Client: The target is coenzyme PQQ synthesis protein D (PqqD) from Actinomycetes: METFLRSELELAVTEYGAVLLDLRDGQYWQLSRTAARVVQALRDGRGRDGAVADLTSHFDVAVERARQDVDTLLDELRSAGLAVR

My starting binder is this nanobody: QVQLVESGGGLVQAGGSLRLSCAASRRTDSIYDMAWFRQAPGKEREFVAKIRWSGGSTTYGDSVKGRFTISRDKGKNTVYLQMDSLKPEDTAVYYCAASEITPSGFIIRLGPYWGQGTQVTVSS

Computed backbone of the complex, before any changes:
Amino acid sequence: METFLRSELELAVTEYGAVLLDLRDGQYWQLSRTAARVVQALRDGRGRDGAVADLTSHFDVAVERARQDVDTLLDELRSAGLAVR
Amino acid sequence: QVQLVESGGGLVQAGGSLRLSCAASRRTDSIYDMAWFRQAPGKEREFVAKIRWSGGSTTYGDSVKGRFTISRDKGKNTVYLQMDSLKPEDTAVYYCAASEITPSGFIIRLGPYWGQGTQVTVSS
Repeated sequence: METFLRSELELAVTEYGAVLLDLRDGQYWQLSRTAARVVQALRDGRGRDGAVADLTSHFDVAVERARQDVDTLLDELRSAGLAVR
Repeated sequence: QVQLVESGGGLVQAGGSLRLSCAASRRTDSIYDMAWFRQAPGKEREFVAKIRWSGGSTTYGDSVKGRFTISRDKGKNTVYLQMDSLKPEDTAVYYCAASEITPSGFIIRLGPYWGQGTQVTVSS
């Protein structure tokens, strides 16, 4: 099952990464540059593989490390209630 | 799921001191910042002080710089606000707040958990 961001979130890109605003309760989440790229890929519908591709093309990181970072972030987004599946 | 409990408020004369405490009710491995805010009658909630949990760096609101000191005891999961040279305009309900960071550091929850508040009243 592919991971998706929860609805009612706004993403604002910053020079540090991004801020994710939960429109239901006004909570903010600060994302690293890595996290911002992954969240953008999910928001664009490019899934896990798109997120991995973004990391390898925008950072000096091996594909295996990019996969690990994406999988870790997806788990953390789910645990924080920001992602569905 | 962090629960915050403030204590230490009360009535004090101008020029006096108080020390507020805020205890987190569970393990705080994920705490990123802890902070104090205050709200006086008829005013908006105002930032007072913040401490970065891991490194201990601090930030203060302009109205309290040099008079208030924020500190933490990581072993007790507690943040403190030492308030010296108190003025009547410091009268407010003081709220403790906390933000969290995930183990990877990729995500920081900035929308704070709030305590219930503790009243500080400074008489002239």

How does it sit on the target?

Consultant: All structures and binding outcomes here are computed, not measured. Numbering runs sequentially along each chain, without an antibody scheme. The binder uses its CDR3 loop, where we will discuss positions 102 to 112; all lower numbers belong to the target.

The loop lies along a target strand, with backbone hydrogen bonds from F106 to S32, I108 to Q30, and both L110 and G111 to Y28. I107 nestles between that strand and a helix, whose E76 takes hydrogen bonds from T102 and S104.

Client: What happens with I107F and R109M? I107 touches target W29, L31, L73, E76 and L77, while R109 hydrogen-bonds to Q27 and rests against W29.

Consultant: The calculation disfavors this mutant and finds no reliable pose. Phenylalanine may crowd the pocket, or methionine may replace arginine poorly; the pair cannot tell us which.

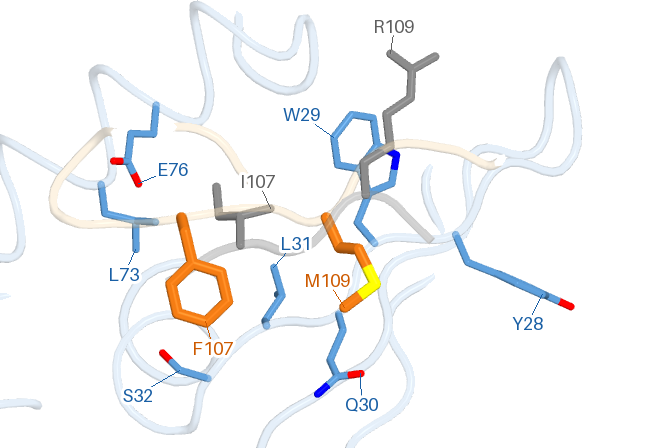
I107F and R109M overlaid on the earlier pose near W29, L31 and L73, with old side chains gray, new ones orange and target residues blue. In every panel, a dashed line is a polar contact in that particular model; the text counts only contacts that most of the models share.

Client: And F106I? The ring lies against target T34, D69 and L73.

Consultant: It is disfavored, and the binder's placement becomes uncertain. A branched side chain may fit this surface less well than a flat ring.

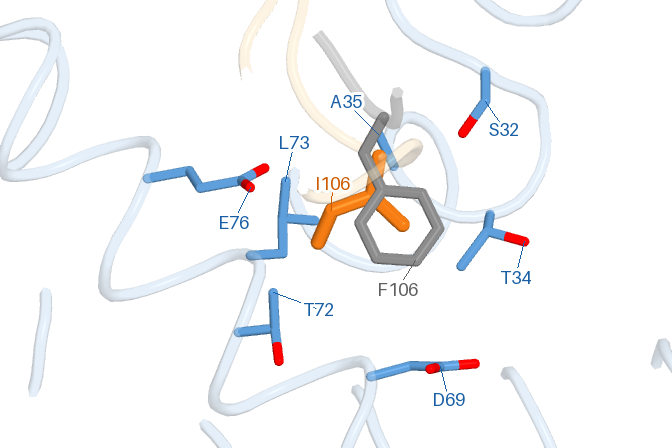
F106I overlaid on the earlier pose beside target T34, D69 and L73.

Client: Suppose F106Y alters that same ring, while T102R replaces a hydrogen-bond partner of target E76?

Consultant: The pair is disfavored, with no dependable pose. Both side chains grow, so crowding is possible, but neither edit can be singled out.

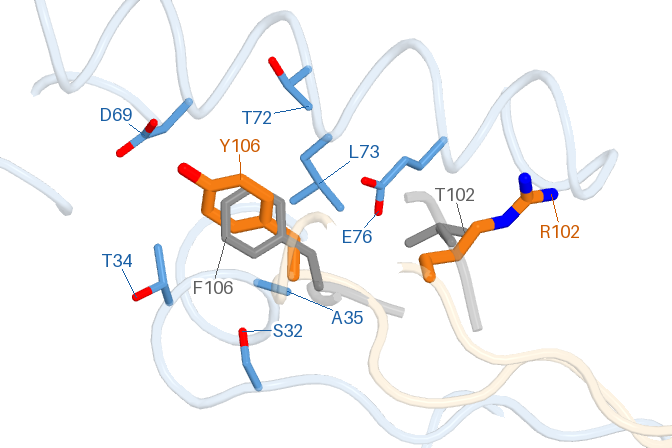
F106Y and T102R with target T34, D69, L73 and E76.

Client: What about S104Y with G111F? S104 bonds to target E76 through backbone and side chain, and G111 pairs with the backbone of Y28.

Consultant: The calculation disfavors them and cannot place the binder confidently. Losing serine's bond could matter, as could fitting two rings where small residues sit.

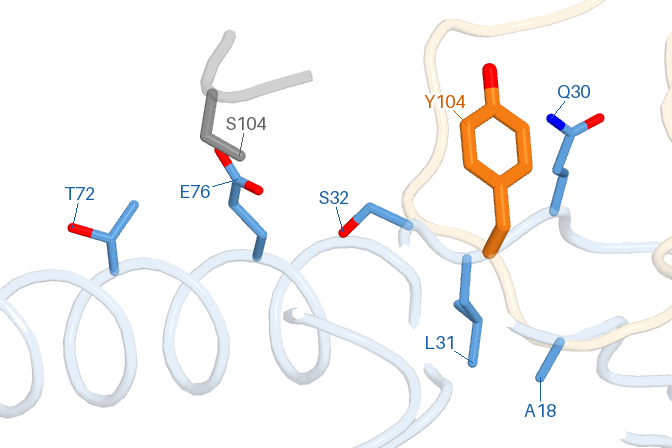
S104Y overlaid on the earlier pose near target T72 and E76.

Client: P103 only grazes target E76. How does P103V fare?

Consultant: It is disfavored and gives no trustworthy pose. So faint a contact does not explain that; proline may help shape the loop between T102 and S104.

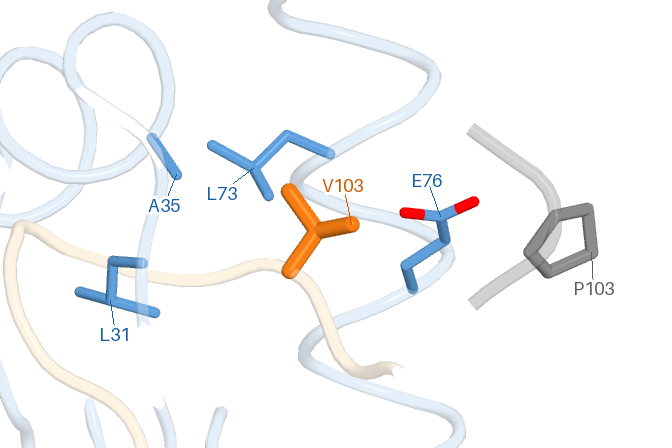
P103V overlaid on the earlier pose near target L73 and E76.

Client: And L110E, where leucine leans on target Y28 and Q30?

Consultant: This mutant is disfavored, so the starting design remains the reference, our best so far. No clear pose emerges. A carboxylate may be costly to shield from water beside Y28.

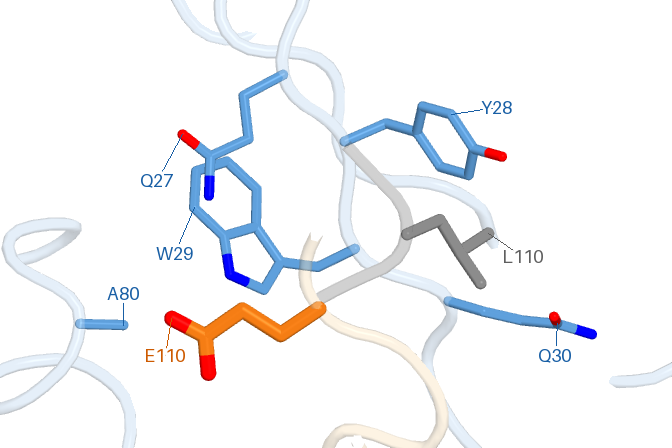
L110E with target Q27, Y28 and Q30.

Client: What does I107L do in the pocket of target W29, L31, L73, E76 and L77?

Consultant: It is favored by the calculation and becomes the reference. Leucine touches the same residues, although G111 loses its backbone bond to Y28. The contacts do not explain the gain; perhaps branching farther from the backbone suits this largely hydrophobic pocket.

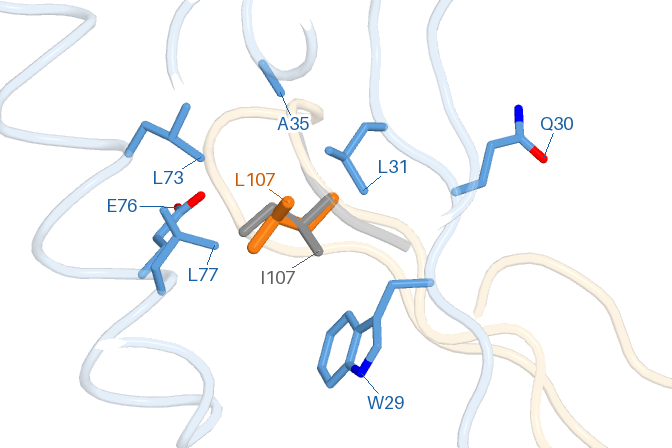
I107L among target W29, L31, L73, E76 and L77.

Client: With L107 in place, what about F106H, at the ring touching target T34, D69 and L73?

Consultant: The calculation favors it, and the reference now carries I107L and F106H. Histidine keeps the backbone bond to S32 and the contacts with T34 and L73. It gives up D69 but settles against S32 with an added hydrogen bond. A compact polar ring probably suits this hydroxyl-bearing patch.

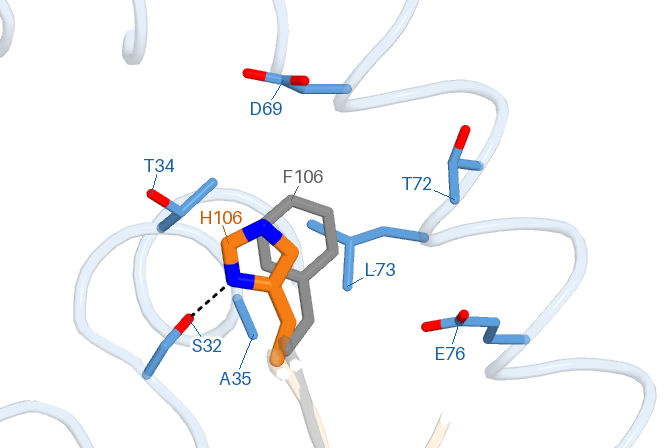
F106H with target S32, T34, D69 and L73.

Client: In this reference, R109 lies against target Q27 and W29. What follows from R109T?

Consultant: It is strongly disfavored, leaving the pose unresolved. Threonine is probably too short to cover the tryptophan as arginine does.

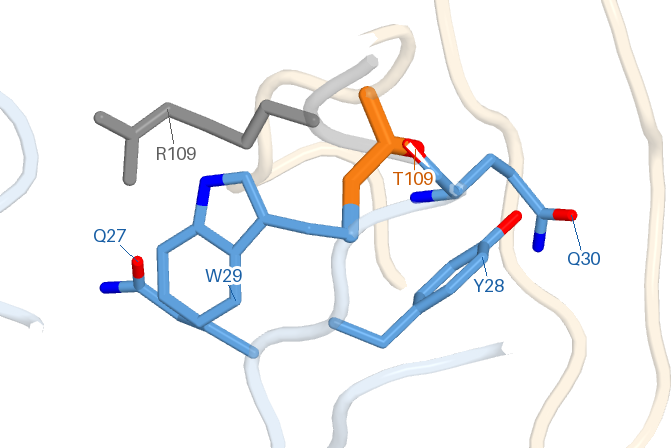
R109T with target Q27 and W29.

Client: How about L110T with G111Y? L110 pairs with target Y28's backbone and touches Y28, W29 and Q30; G111 just brushes Q27 and Y28.

Consultant: This mutant is strongly favored, and both edits join the reference. T110 keeps the pairing and packing with Y28, adds a side-chain hydrogen bond to Y28's backbone, and bonds to Q27 through its own backbone. Y111 makes no lasting target contact. The extra bonds are a plausible cause, but tyrosine could influence the loop's shape, and neither edit appears alone.

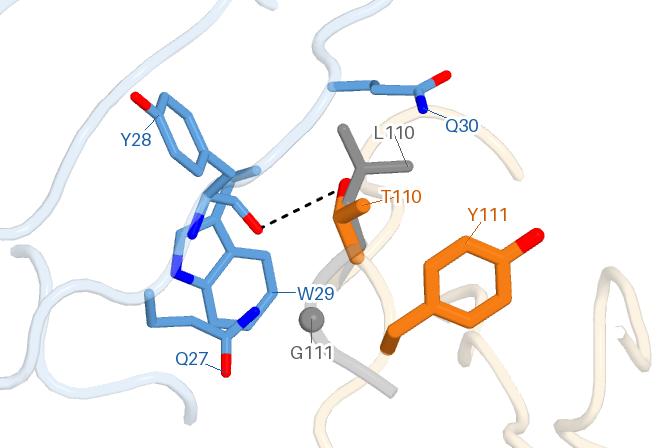
L110T and G111Y with target Q27, Y28, W29 and Q30.

Client: I108 pairs with target Q30's backbone and also rests against that residue. What of I108Q?

Consultant: The calculation strongly disfavors it. The backbone bond survives, but the packing goes, and T110 loses its added bonds to Q27 and Y28. Isoleucine's hydrophobic, beta-branched side chain may steady this whole stretch.

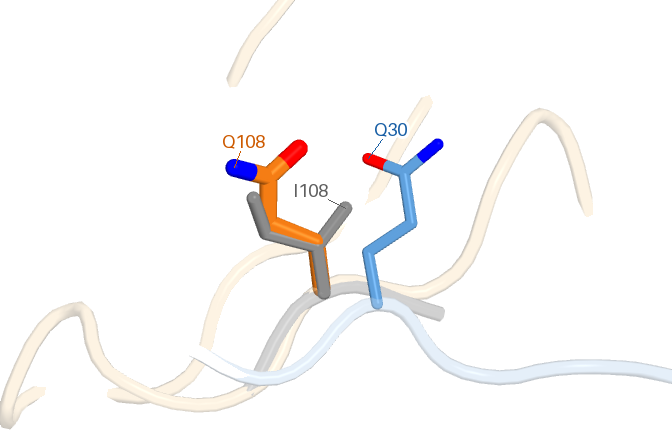
I108Q with target Q30.

Client: And P112G, where proline hardly reaches target Q27?

Consultant: It is neither favored nor disfavored, so the reference keeps proline. Glycine is equally peripheral, while T110 trades its side-chain bond to Y28's backbone for one to Q30. This position seems to contribute little.

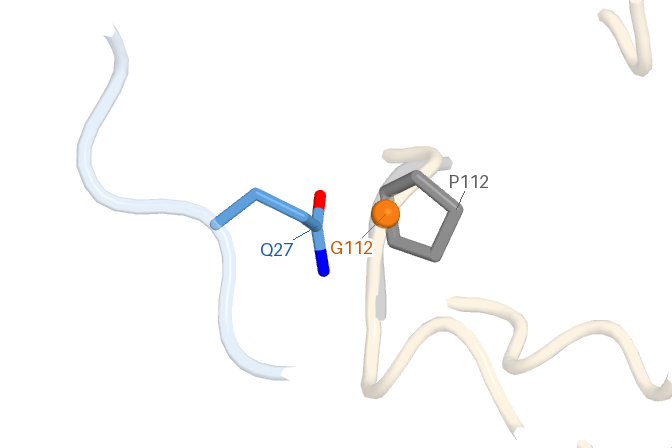
P112G with target Q27.

Client: What if S104D and R109K come together? Serine bonds to target E76, and arginine contacts Q27 and W29.

Consultant: They are strongly disfavored. D104 loses the hydrogen bonds and puts a negative charge beside E76. K109 retains arginine's partners, and T110 again swaps its side-chain bond to Q30. Charge repulsion is a likely cost, though lysine may contribute too.

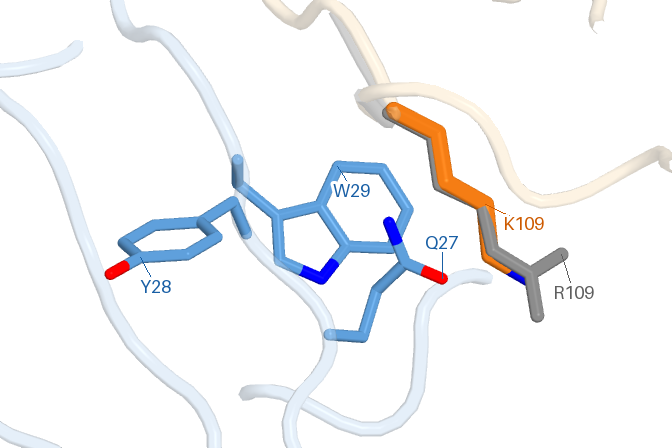
R109K with target Q27, Y28 and W29.

Client: Consider H106E with T110K. H106 bonds to target S32, and T110 to Q27 and Y28.

Consultant: The calculation strongly disfavors the combination. The pose shifts and those bonds vanish: E106 merely skims E76, K110 lies against W29, and R109 leaves Q27. Changing both ends of the paired stretch probably unseats it.

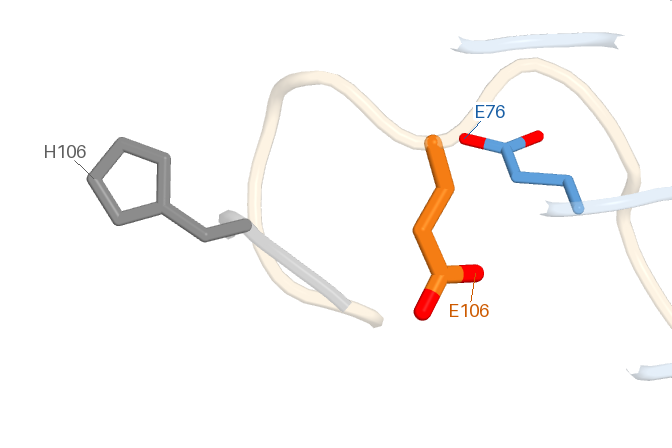
H106E near target E76, with the old binder overlaid on the new pose.

Client: How does R109Y do at the contact with target Q27 and W29?

Consultant: It is strongly disfavored. Tyrosine touches both, but T110 loses its added bonds to Q27 and Y28 while gaining one to Q30. Contact alone seems insufficient; arginine's flexible reach and flat, positive tip may suit W29 better.

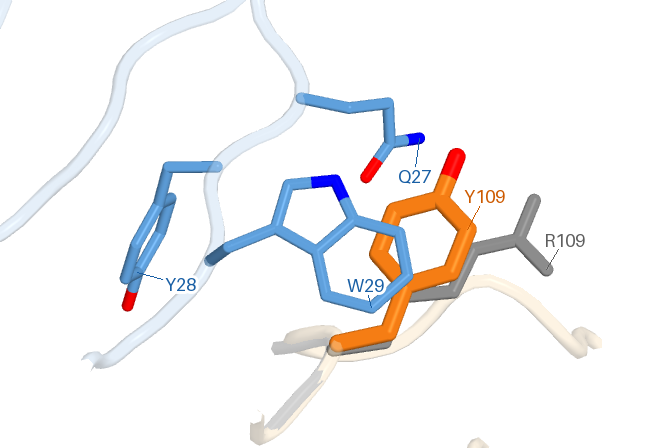
R109Y with target Q27, Y28 and W29.

Client: And T102G with I108L? T102 bonds to target E76, and I108 sits against Q30.

Consultant: This pair is strongly disfavored. G102 scarcely meets E76, though P103 now presses against it. L108 keeps its Q30 contacts, but L107 loses L73. The missing hydrogen bond, a looser loop or altered branching at 108 could each be responsible.

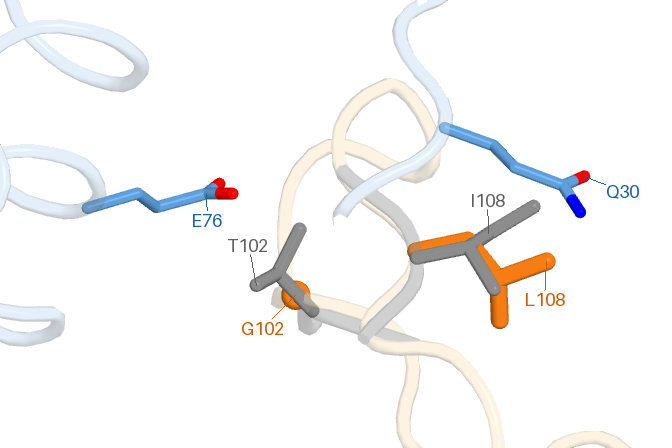
I108L and T102G with target Q30 and E76.

Client: What about T102V alone, at that same contact with target E76?

Consultant: The calculation strongly disfavors it and yields no convincing pose. Valine resembles threonine in shape but has a methyl in place of the hydroxyl, which suggests that the hydrogen bond to E76 matters.

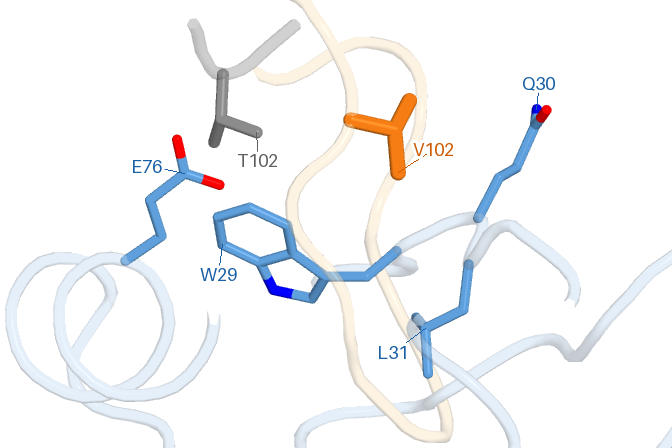
T102V overlaid on the earlier pose near target W29, L31 and E76.

Client: How do I108T and T110S fare? I108 contacts target Q30, while T110 bonds to Q27 and Y28.

Consultant: They are disfavored. Both keep their backbone pairing, and S110 still touches Y28, but the packing against Q30 and the added bonds at 110 disappear. L107 also loses L73, and R109 loses Q27. The smaller side chains may brace the loop less firmly.

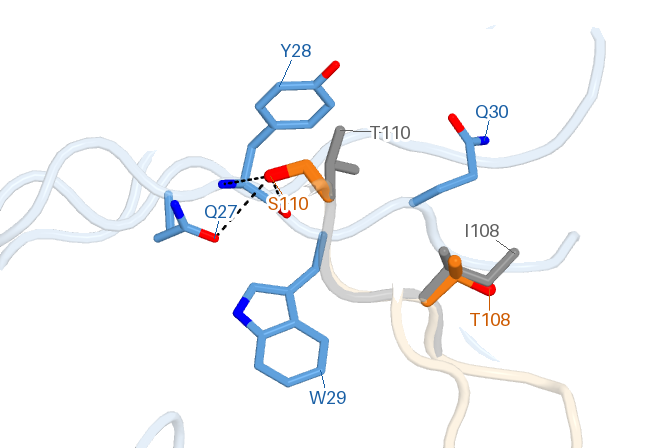
T110S and I108T with target Q27, Y28 and Q30.

Client: Which design comes out best overall?

Consultant: The one carrying F106H, I107L, L110T and G111Y, which is strongly favored over the start and has a confidently predicted interface: QVQLVESGGGLVQAGGSLRLSCAASRRTDSIYDMAWFRQAPGKEREFVAKIRWSGGSTTYGDSVKGRFTISRDKGKNTVYLQMDSLKPEDTAVYYCAASEITPSGHLIRTYPYWGQGTQVTVSS

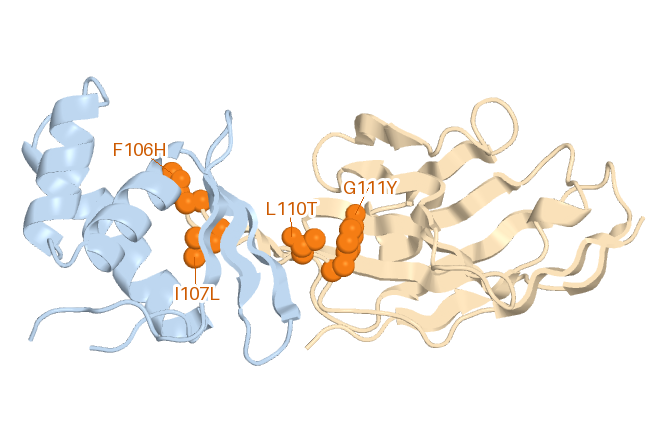
The whole final complex, with the target pale blue, the binder pale orange and side chains that differ from the start as orange spheres.

Client: So what does this target want from a binder?

Consultant: The predictions favor a CDR3 whose positions 106, 108 and 110 pair with the backbone of target S32, Q30 and Y28. Along that stretch, they prefer histidine's compact polar ring at 106, leucine in the hydrophobic pocket at 107, beta-branched isoleucine at 108, and arginine against W29 at 109. Hydrogen-bonding threonine at 110 is favored in company with tyrosine at 111. Target E76 is best met by small hydroxyl side chains, T102 and S104, with proline kept between them.

The predictions argue against removing the hydroxyl at 102, putting isoleucine at 106 or glutamine at 108, replacing R109, or adding charge at 110. Acidic residues at 104 or 106 and bulky rings at 104 or 107 also look unpromising, though that evidence comes only from paired edits.